# A nanobody against a mycobacterial DUF402 protein

The target is a DUF402 domain-containing protein, or possibly one domain of it, from an unclassified Mycobacterium. The site spans several strands and their neighboring loops, mixing aromatic side chains with arginines and an acidic patch.

Target: MEPWGLYMARPTPGRAQFHYLESWLLPSLNLRASVFHFNPGFEREQDFYLDIGSYTPGPHRWTAEDHYLDLVVRSGIGAELCDVDELLTAVRHNLITPEVGERAVQTAVSTVDGLARHGYDLHRWLAGNGMVLTWQT

Starting nanobody: QVQLVESGGGLVQPRGSLRLSCAASGFPHRILMASWYRQAPGKEREMVSTILFAGNSTNYSDSVKGRFTISRDNAKNTVYLHMNSLKPEDTAVYYCNAFDYDRDPWGQGTQVTVSS

Here is the predicted structure of the unmutated complex.
Amino acid sequence: MEPWGLYMARPTPGRAQFHYLESWLLPSLNLRASVFHFNPGFEREQDFYLDIGSYTPGPHRWTAEDHYLDLVVRSGIGAELCDVDELLTAVRHNLITPEVGERAVQTAVSTVDGLARHGYDLHRWLAGNGMVLTWQT
Amino acid sequence: QVQLVESGGGLVQPRGSLRLSCAASGFPHRILMASWYRQAPGKEREMVSTILFAGNSTNYSDSVKGRFTISRDNAKNTVYLHMNSLKPEDTAVYYCNAFDYDRDPWGQGTQVTVSS
Repeated sequence: MEPWGLYMARPTPGRAQFHYLESWLLPSLNLRASVFHFNPGFEREQDFYLDIGSYTPGPHRWTAEDHYLDLVVRSGIGAELCDVDELLTAVRHNLITPEVGERAVQTAVSTVDGLARHGYDLHRWLAGNGMVLTWQT
Repeated sequence: QVQLVESGGGLVQPRGSLRLSCAASGFPHRILMASWYRQAPGKEREMVSTILFAGNSTNYSDSVKGRFTISRDNAKNTVYLHMNSLKPEDTAVYYCNAFDYDRDPWGQGTQVTVSS
């Protein structure tokens, strides 16, 4: 655990698609950055998966709140924003407030801007902010 | 507590159709991925179909491609498997699985039997 984030990892036995998952929770950025260790035949054009949400530190466990937007990052290539329709539906059905929805969009824009300014290199962008992500790969 | 409940299984004739449902409850946030697996007697559990909720990307095993369709209903927090052109080889217990980072829960399964 770092002052700026929490590292989590676990195996996923019995799952066909991937066998190990690593994540960093980044509360100041409202992001969860994940690496999925895909099994042969299930590889994707995805180096990092970013969830937008609220991540709250706690003494024994962190709590997470999903804000529906996601980014699929391909290092050096780009970032694809996903699930805008899910966010709009969630706001429409009062699953989240319009204010939380607005903040999710602001986070998505800031994240894409930060990645784009650093050549879509997640580690370079975050290290510039003092967040050095390490992975057990 | 997080729970998945499968339903819609049963006995069906060859070339028949069934729709399986997987109702999810107790998840604190959105499910990222859902899958259907099946296990025939004496065989290992195998993946049938997967849906990634980000982008609604779907995958199918070769044995069901073109006959089965996975879909979801976000409002009901439910995932479906639409099974068409059923064959005796599709006879198995069908299991739903979901993923939300912290958990990897499985349902108890629903039996599908295809017989003439």

Every structure and binding outcome here is a computer prediction, not a measurement. Each mutant is built on the best design so far, the working design, and compared with it. Mutations are always in the nanobody, which is numbered sequentially rather than by an antibody scheme.

## Around target Q17 and R15

We begin with T to H at position 50 in CDR2, where the threonine hydrogen-bonds to target Q17 and rests against it. This produces much weaker predicted binding. No reliable pose emerges; the ring may be too bulky beside the glutamine.

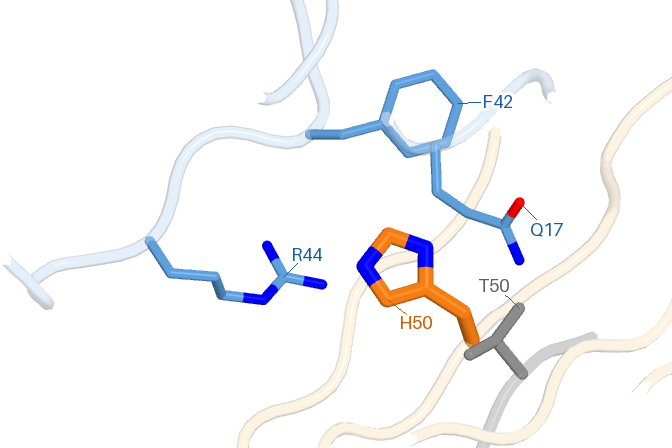
T to H at position 50 near target Q17, F42 and R44, with the old side chain gray, the new one orange and target residues blue. These views use one predicted model apiece and draw its polar contacts as dashes; the text follows the consensus of the predictions, so the two can differ.

Next is A to M at position 98 in CDR3, whose backbone hydrogen-bonds to target R15. Binding is predicted to weaken relative to the working design. Methionine only grazes R15, and despite new CDR2 contacts, nanobody F99 loses target F36. The larger side chain probably displaces the loop.

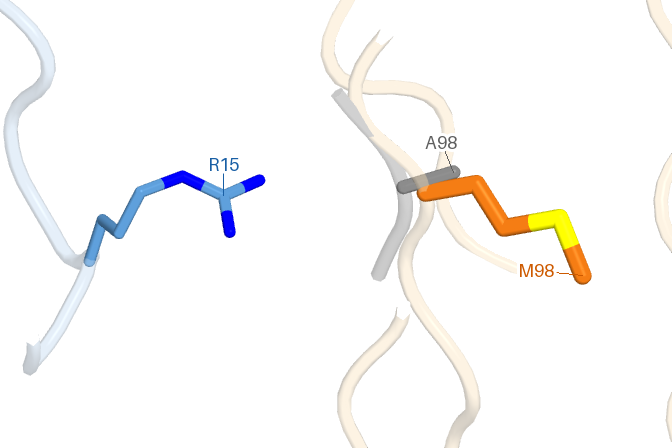
A to M at position 98, beside target R15.

F to E at position 99 comes with D to T at position 104. The phenylalanine lies against target R15, F18, L21 and F36, and the aspartate forms a salt bridge with R15. Predicted engagement fades sharply. The model finds no convincing arrangement, plausibly because a charge enters a greasy pocket while an ion pair disappears.

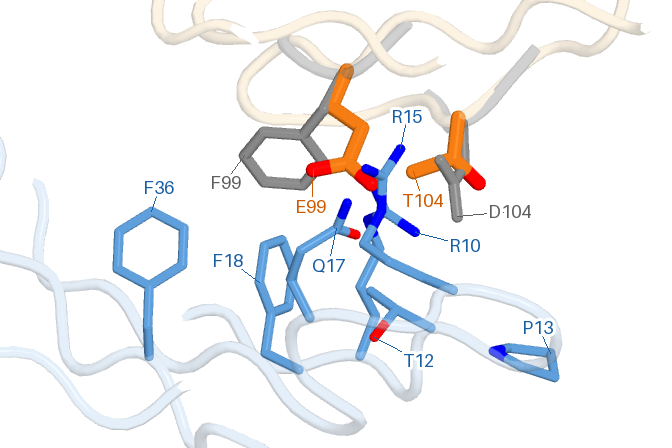
The position 99 and 104 mutations, overlaid on the earlier pose, near target R15, F18 and F36.

Another mutant combines L to E at position 32, a CDR1 residue that brushes target Y49 and D51, with F to Y at position 99, in that same pocket. Our calculations indicate that the pair strongly disfavors complex formation. The pose is uncertain; glutamate near D51 or a buried hydroxyl could be responsible.

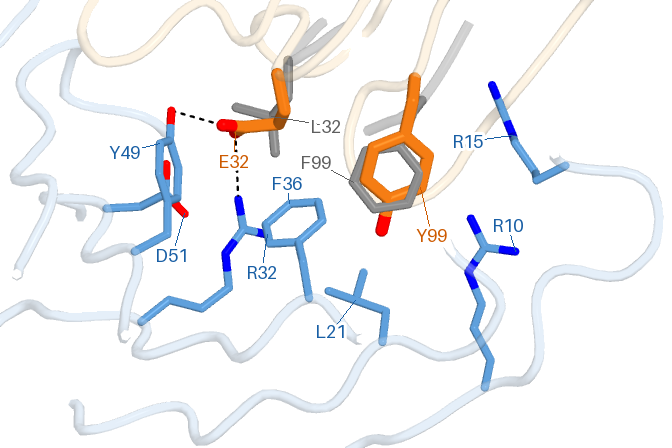
The position 32 and 99 mutations, with target L21, F36, Y49 and D51.

N to M at position 97 and D to N at position 104 replace, respectively, a hydrogen-bond partner and a salt-bridge partner of target R15. The predicted result is far weaker binding. No dependable pose remains, perhaps because the arginine loses both polar partners at once.

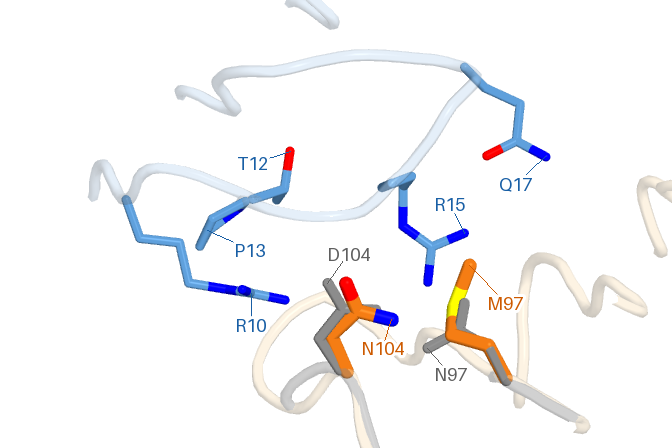
The position 97 and 104 mutations, overlaid on the earlier pose, around target R15.

## CDR1 and CDR2 at the flanks

H to Y at position 29 and L to F at position 52 change residues that touch target A64 and R44, respectively. The prediction is improved binding, and this becomes the working design. The tyrosine keeps A64, adds target D66 and hydrogen-bonds to target Y55, while the phenylalanine stays on R44. Nanobody S57 gains a hydrogen bond to R44, though nanobody G55 loses one to target D83. Either ring might improve the fit.

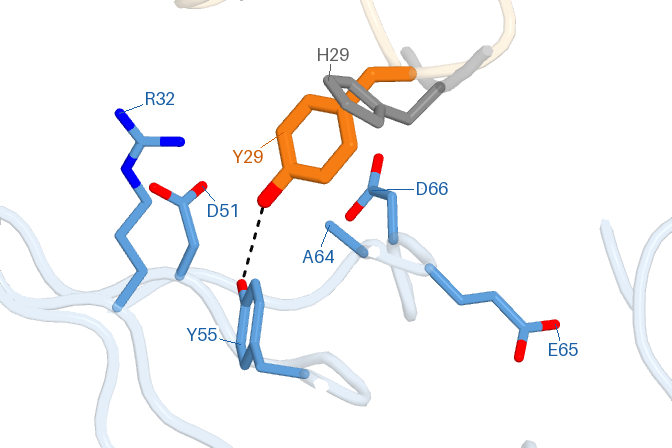
H to Y at position 29, near target Y55, A64 and D66.

Y to I at position 29 replaces that tyrosine, alongside D to N at position 102, which has no lasting target contact. Engagement is predicted to hold steady, so the working design stands. Neither new residue touches the target consistently, suggesting that the tyrosine's contacts are dispensable.

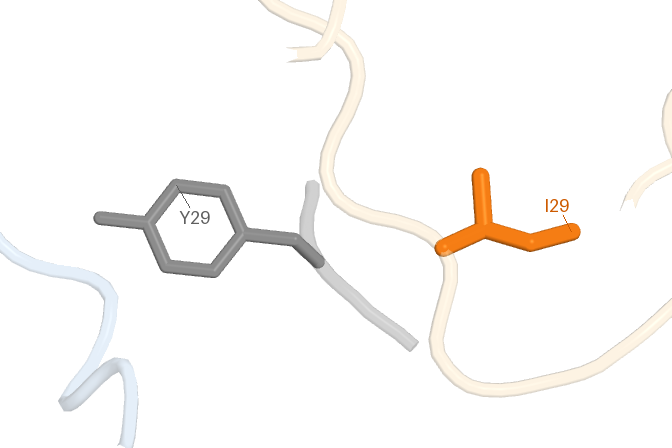
Y to I at position 29, with the old binder overlaid on the new pose and no target residue close enough to draw.

G to L at position 55 changes a CDR2 residue that only skims target C82. Our calculations favor complex formation with this mutation, and it joins the working design. Leucine lies against target V72, E80 and C82, probably covering a partly nonpolar surface that glycine leaves bare.

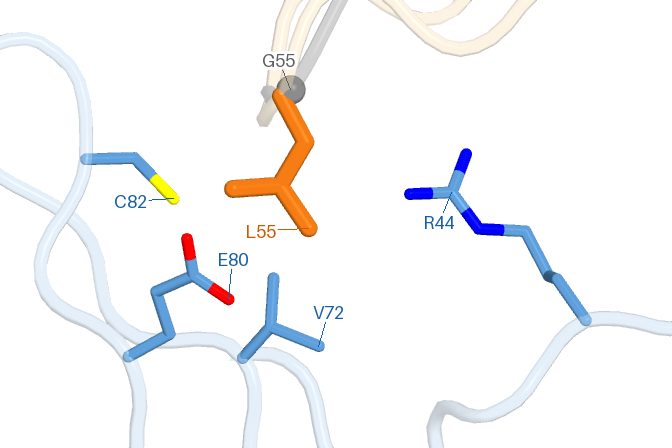
G to L at position 55, with target V72, E80 and C82.

## The acidic patch and the strand face

R to K at position 30 is paired with Y to P at position 101. The arginine forms salt bridges with target D66, D70, D83 and E86. The tyrosine sits on target L21 and R32 and hydrogen-bonds to S34, D51 and, through its backbone, R10. Much weaker binding is predicted. No trustworthy pose results: lysine may not bridge so many acids, and proline lacks both the aromatic ring and the backbone NH.

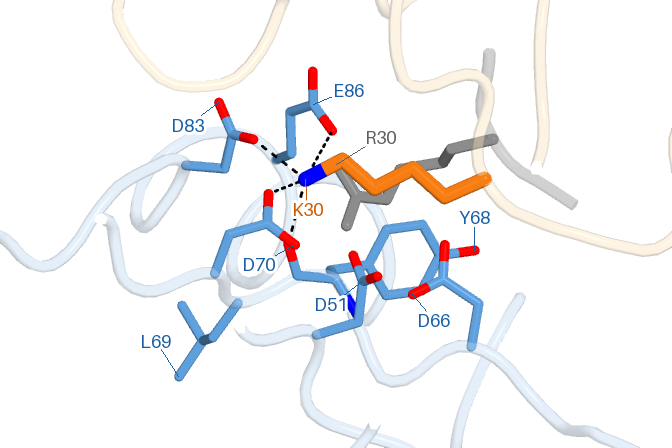
R to K at position 30, among target D66, D70, D83 and E86.

Y to D at position 29, which rests on target A64 and D66, comes with Y to N at position 101, the tyrosine on the strands. The computed verdict is weaker binding than the working design. Aspartate makes no stable contact, and asparagine keeps only target R32. It is probably too short to reach the other partners, while the aspartate may be repelled by D66.

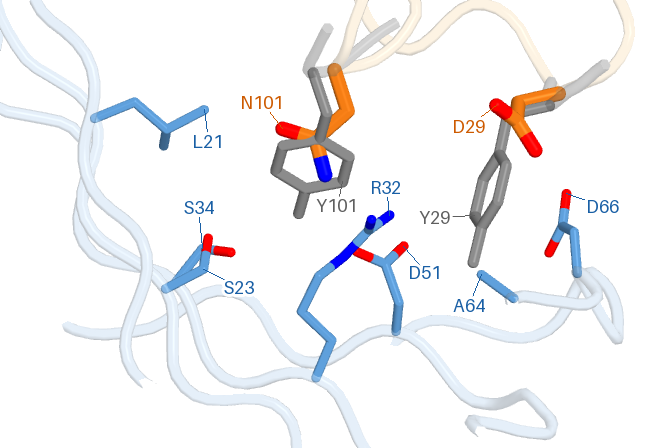
The position 29 and 101 mutations, with target R32, S34, D51, A64 and D66.

N to P at position 97 and Y to M at position 101 replace a hydrogen-bond partner of target R15 and the same strand-facing tyrosine. Modelled engagement drops steeply. The complex has no well-defined pose; proline could distort CDR3, and methionine cannot reproduce the hydroxyl's hydrogen bonds.

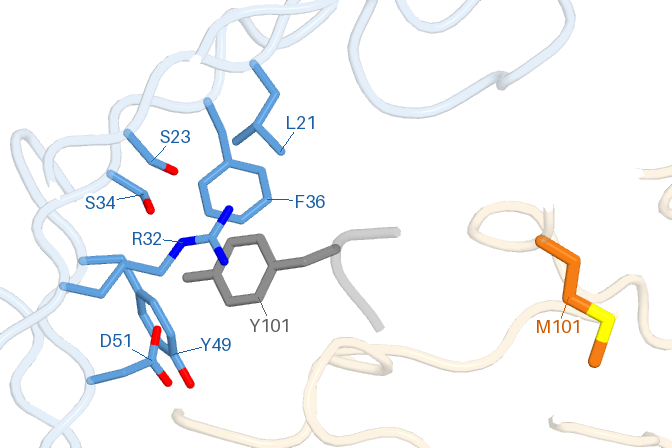
Y to M at position 101, overlaid on the earlier pose, near target L21, S34 and D51.

## CDR2 beside target R44

L to I at position 55 accompanies N to Y at position 59. The leucine covers target V72, E80 and C82, and the asparagine touches target F42. Our calculations indicate that the pair disfavors binding. Tyrosine retains F42, but isoleucine trades its patch for target R44. Branching near the backbone may fit poorly here, though the tyrosine could also contribute.

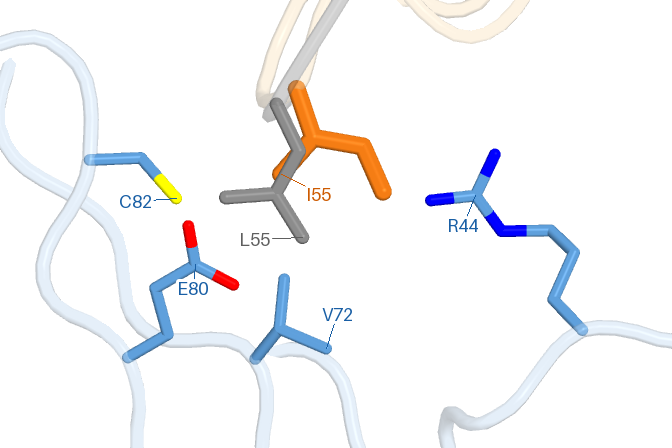
L to I at position 55, with target R44, V72, E80 and C82.

F to I at position 52 replaces a ring that now contacts target Q17, F38 and R44. This produces far weaker predicted binding. Isoleucine keeps only R44, and nanobody L55 loses target E80 and C82, suggesting that the ring also helps seat the loop.

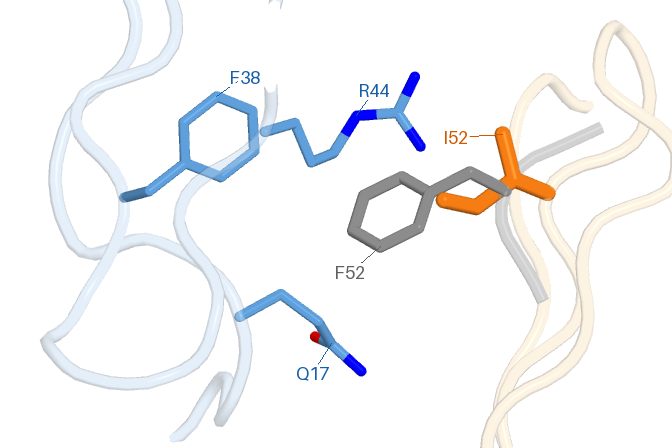
F to I at position 52, with target Q17, F38 and R44.

F to M at position 52 puts a flexible chain among the same three partners. Predicted binding weakens relative to the working design. Methionine holds target F38 and R44 but misses Q17; its reach probably explains the smaller penalty.

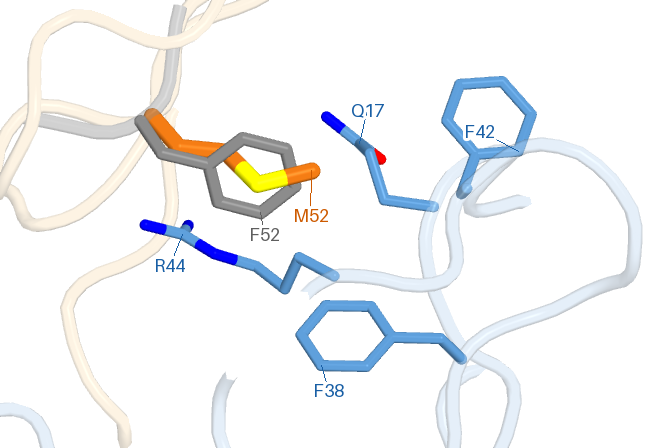
F to M at position 52, with target Q17, F38, F42 and R44.

F to L at position 52 exchanges that ring for the starting residue. Predicted engagement falls markedly. Like isoleucine, leucine touches only target R44. This single reversal suggests that phenylalanine contributed to the earlier paired gain.

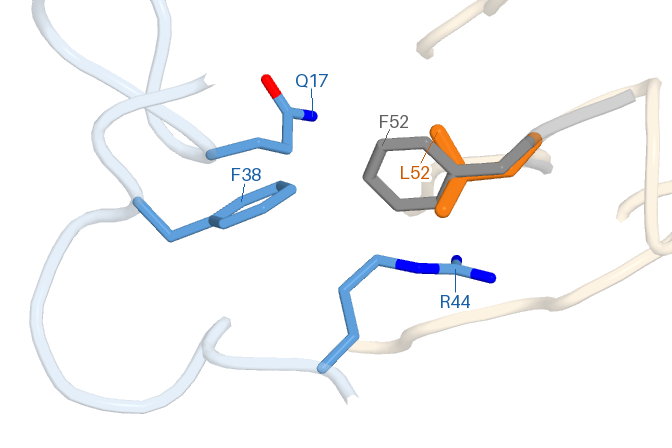
F to L at position 52, with target Q17, F38 and R44.

## The target's R10 to F18 stretch

Y to L at position 29 is combined with D to E at position 104. The tyrosine touches target A64 and D66, and the aspartate now pairs with target R10 and R15. Our calculations indicate more favorable complex formation, and both mutations enter the working design. Leucine has no persistent contact, and glutamate keeps the same salt bridges. The contacts do not explain the gain, and neither mutation can be credited alone.

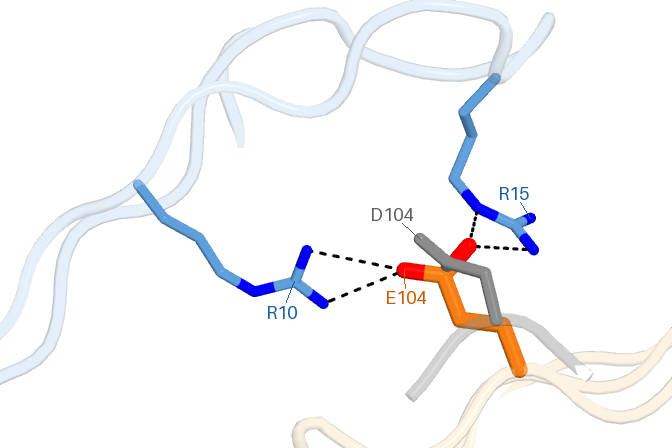
D to E at position 104, with target R10 and R15.

M to N at position 33 comes with N to K at position 97. The methionine rests on target Q17 and F18, and the asparagine hydrogen-bonds to target R15. The predicted result is much weaker binding. The nanobody adopts a different pose, with both new residues hydrogen-bonding to target N129 and the lysine also to G128. Lost packing and a positive charge beside R15 may disfavor the original pose.

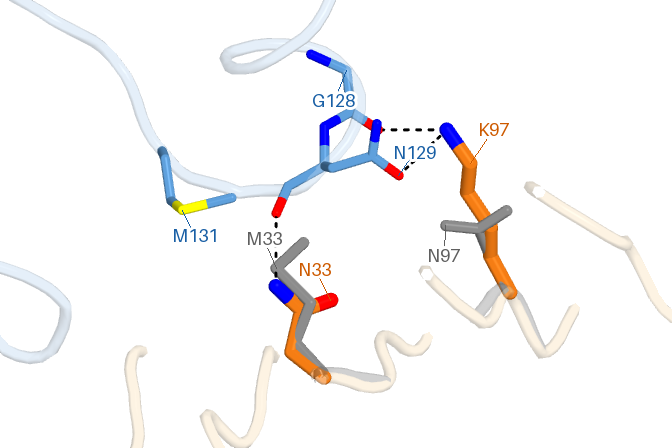
The position 33 and 97 mutations near target G128, N129 and M131, with the old binder overlaid on the new pose.

## What the target wants

The best design carries L29, F52, L55 and E104. Its predicted binding is far better than the starting nanobody's, and its interface is modelled with confidence.

Final nanobody: QVQLVESGGGLVQPRGSLRLSCAASGFPLRILMASWYRQAPGKEREMVSTIFFALNSTNYSDSVKGRFTISRDNAKNTVYLHMNSLKPEDTAVYYCNAFDYDREPWGQGTQVTVSS

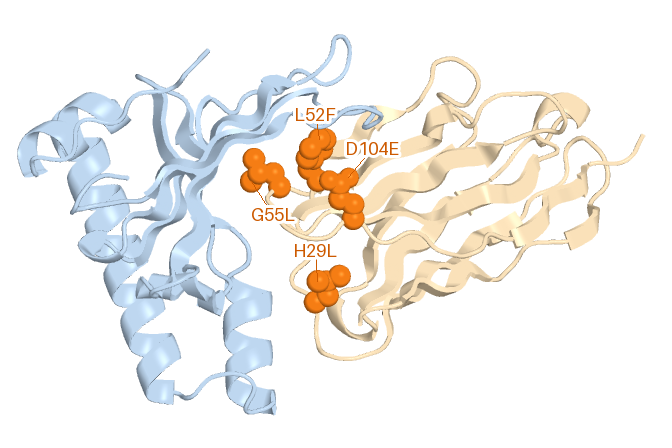
The final complex, with the target pale blue, the nanobody pale orange and side chains that differ from the start as orange spheres.

The predictions favor a CDR2 with phenylalanine at 52, spanning target Q17, F38 and R44, and leucine at 55, covering V72, E80 and C82. They also favor small residues at 50 and 98, beside target Q17 and R15.

Evidence elsewhere comes from paired mutations and is less certain. It supports keeping nanobody R30 in the acidic patch, M33 against target F18, F99 in the hydrophobic pocket and Y101 across the strands, with N97 and an acid at 104 serving the target's arginines. Position 29 seems to need no target contact.

The predictions argue against aliphatic replacements at 52, added bulk at 50 or 98, new charges at 32, 97 or 99, and stripping target R15 of its polar partners.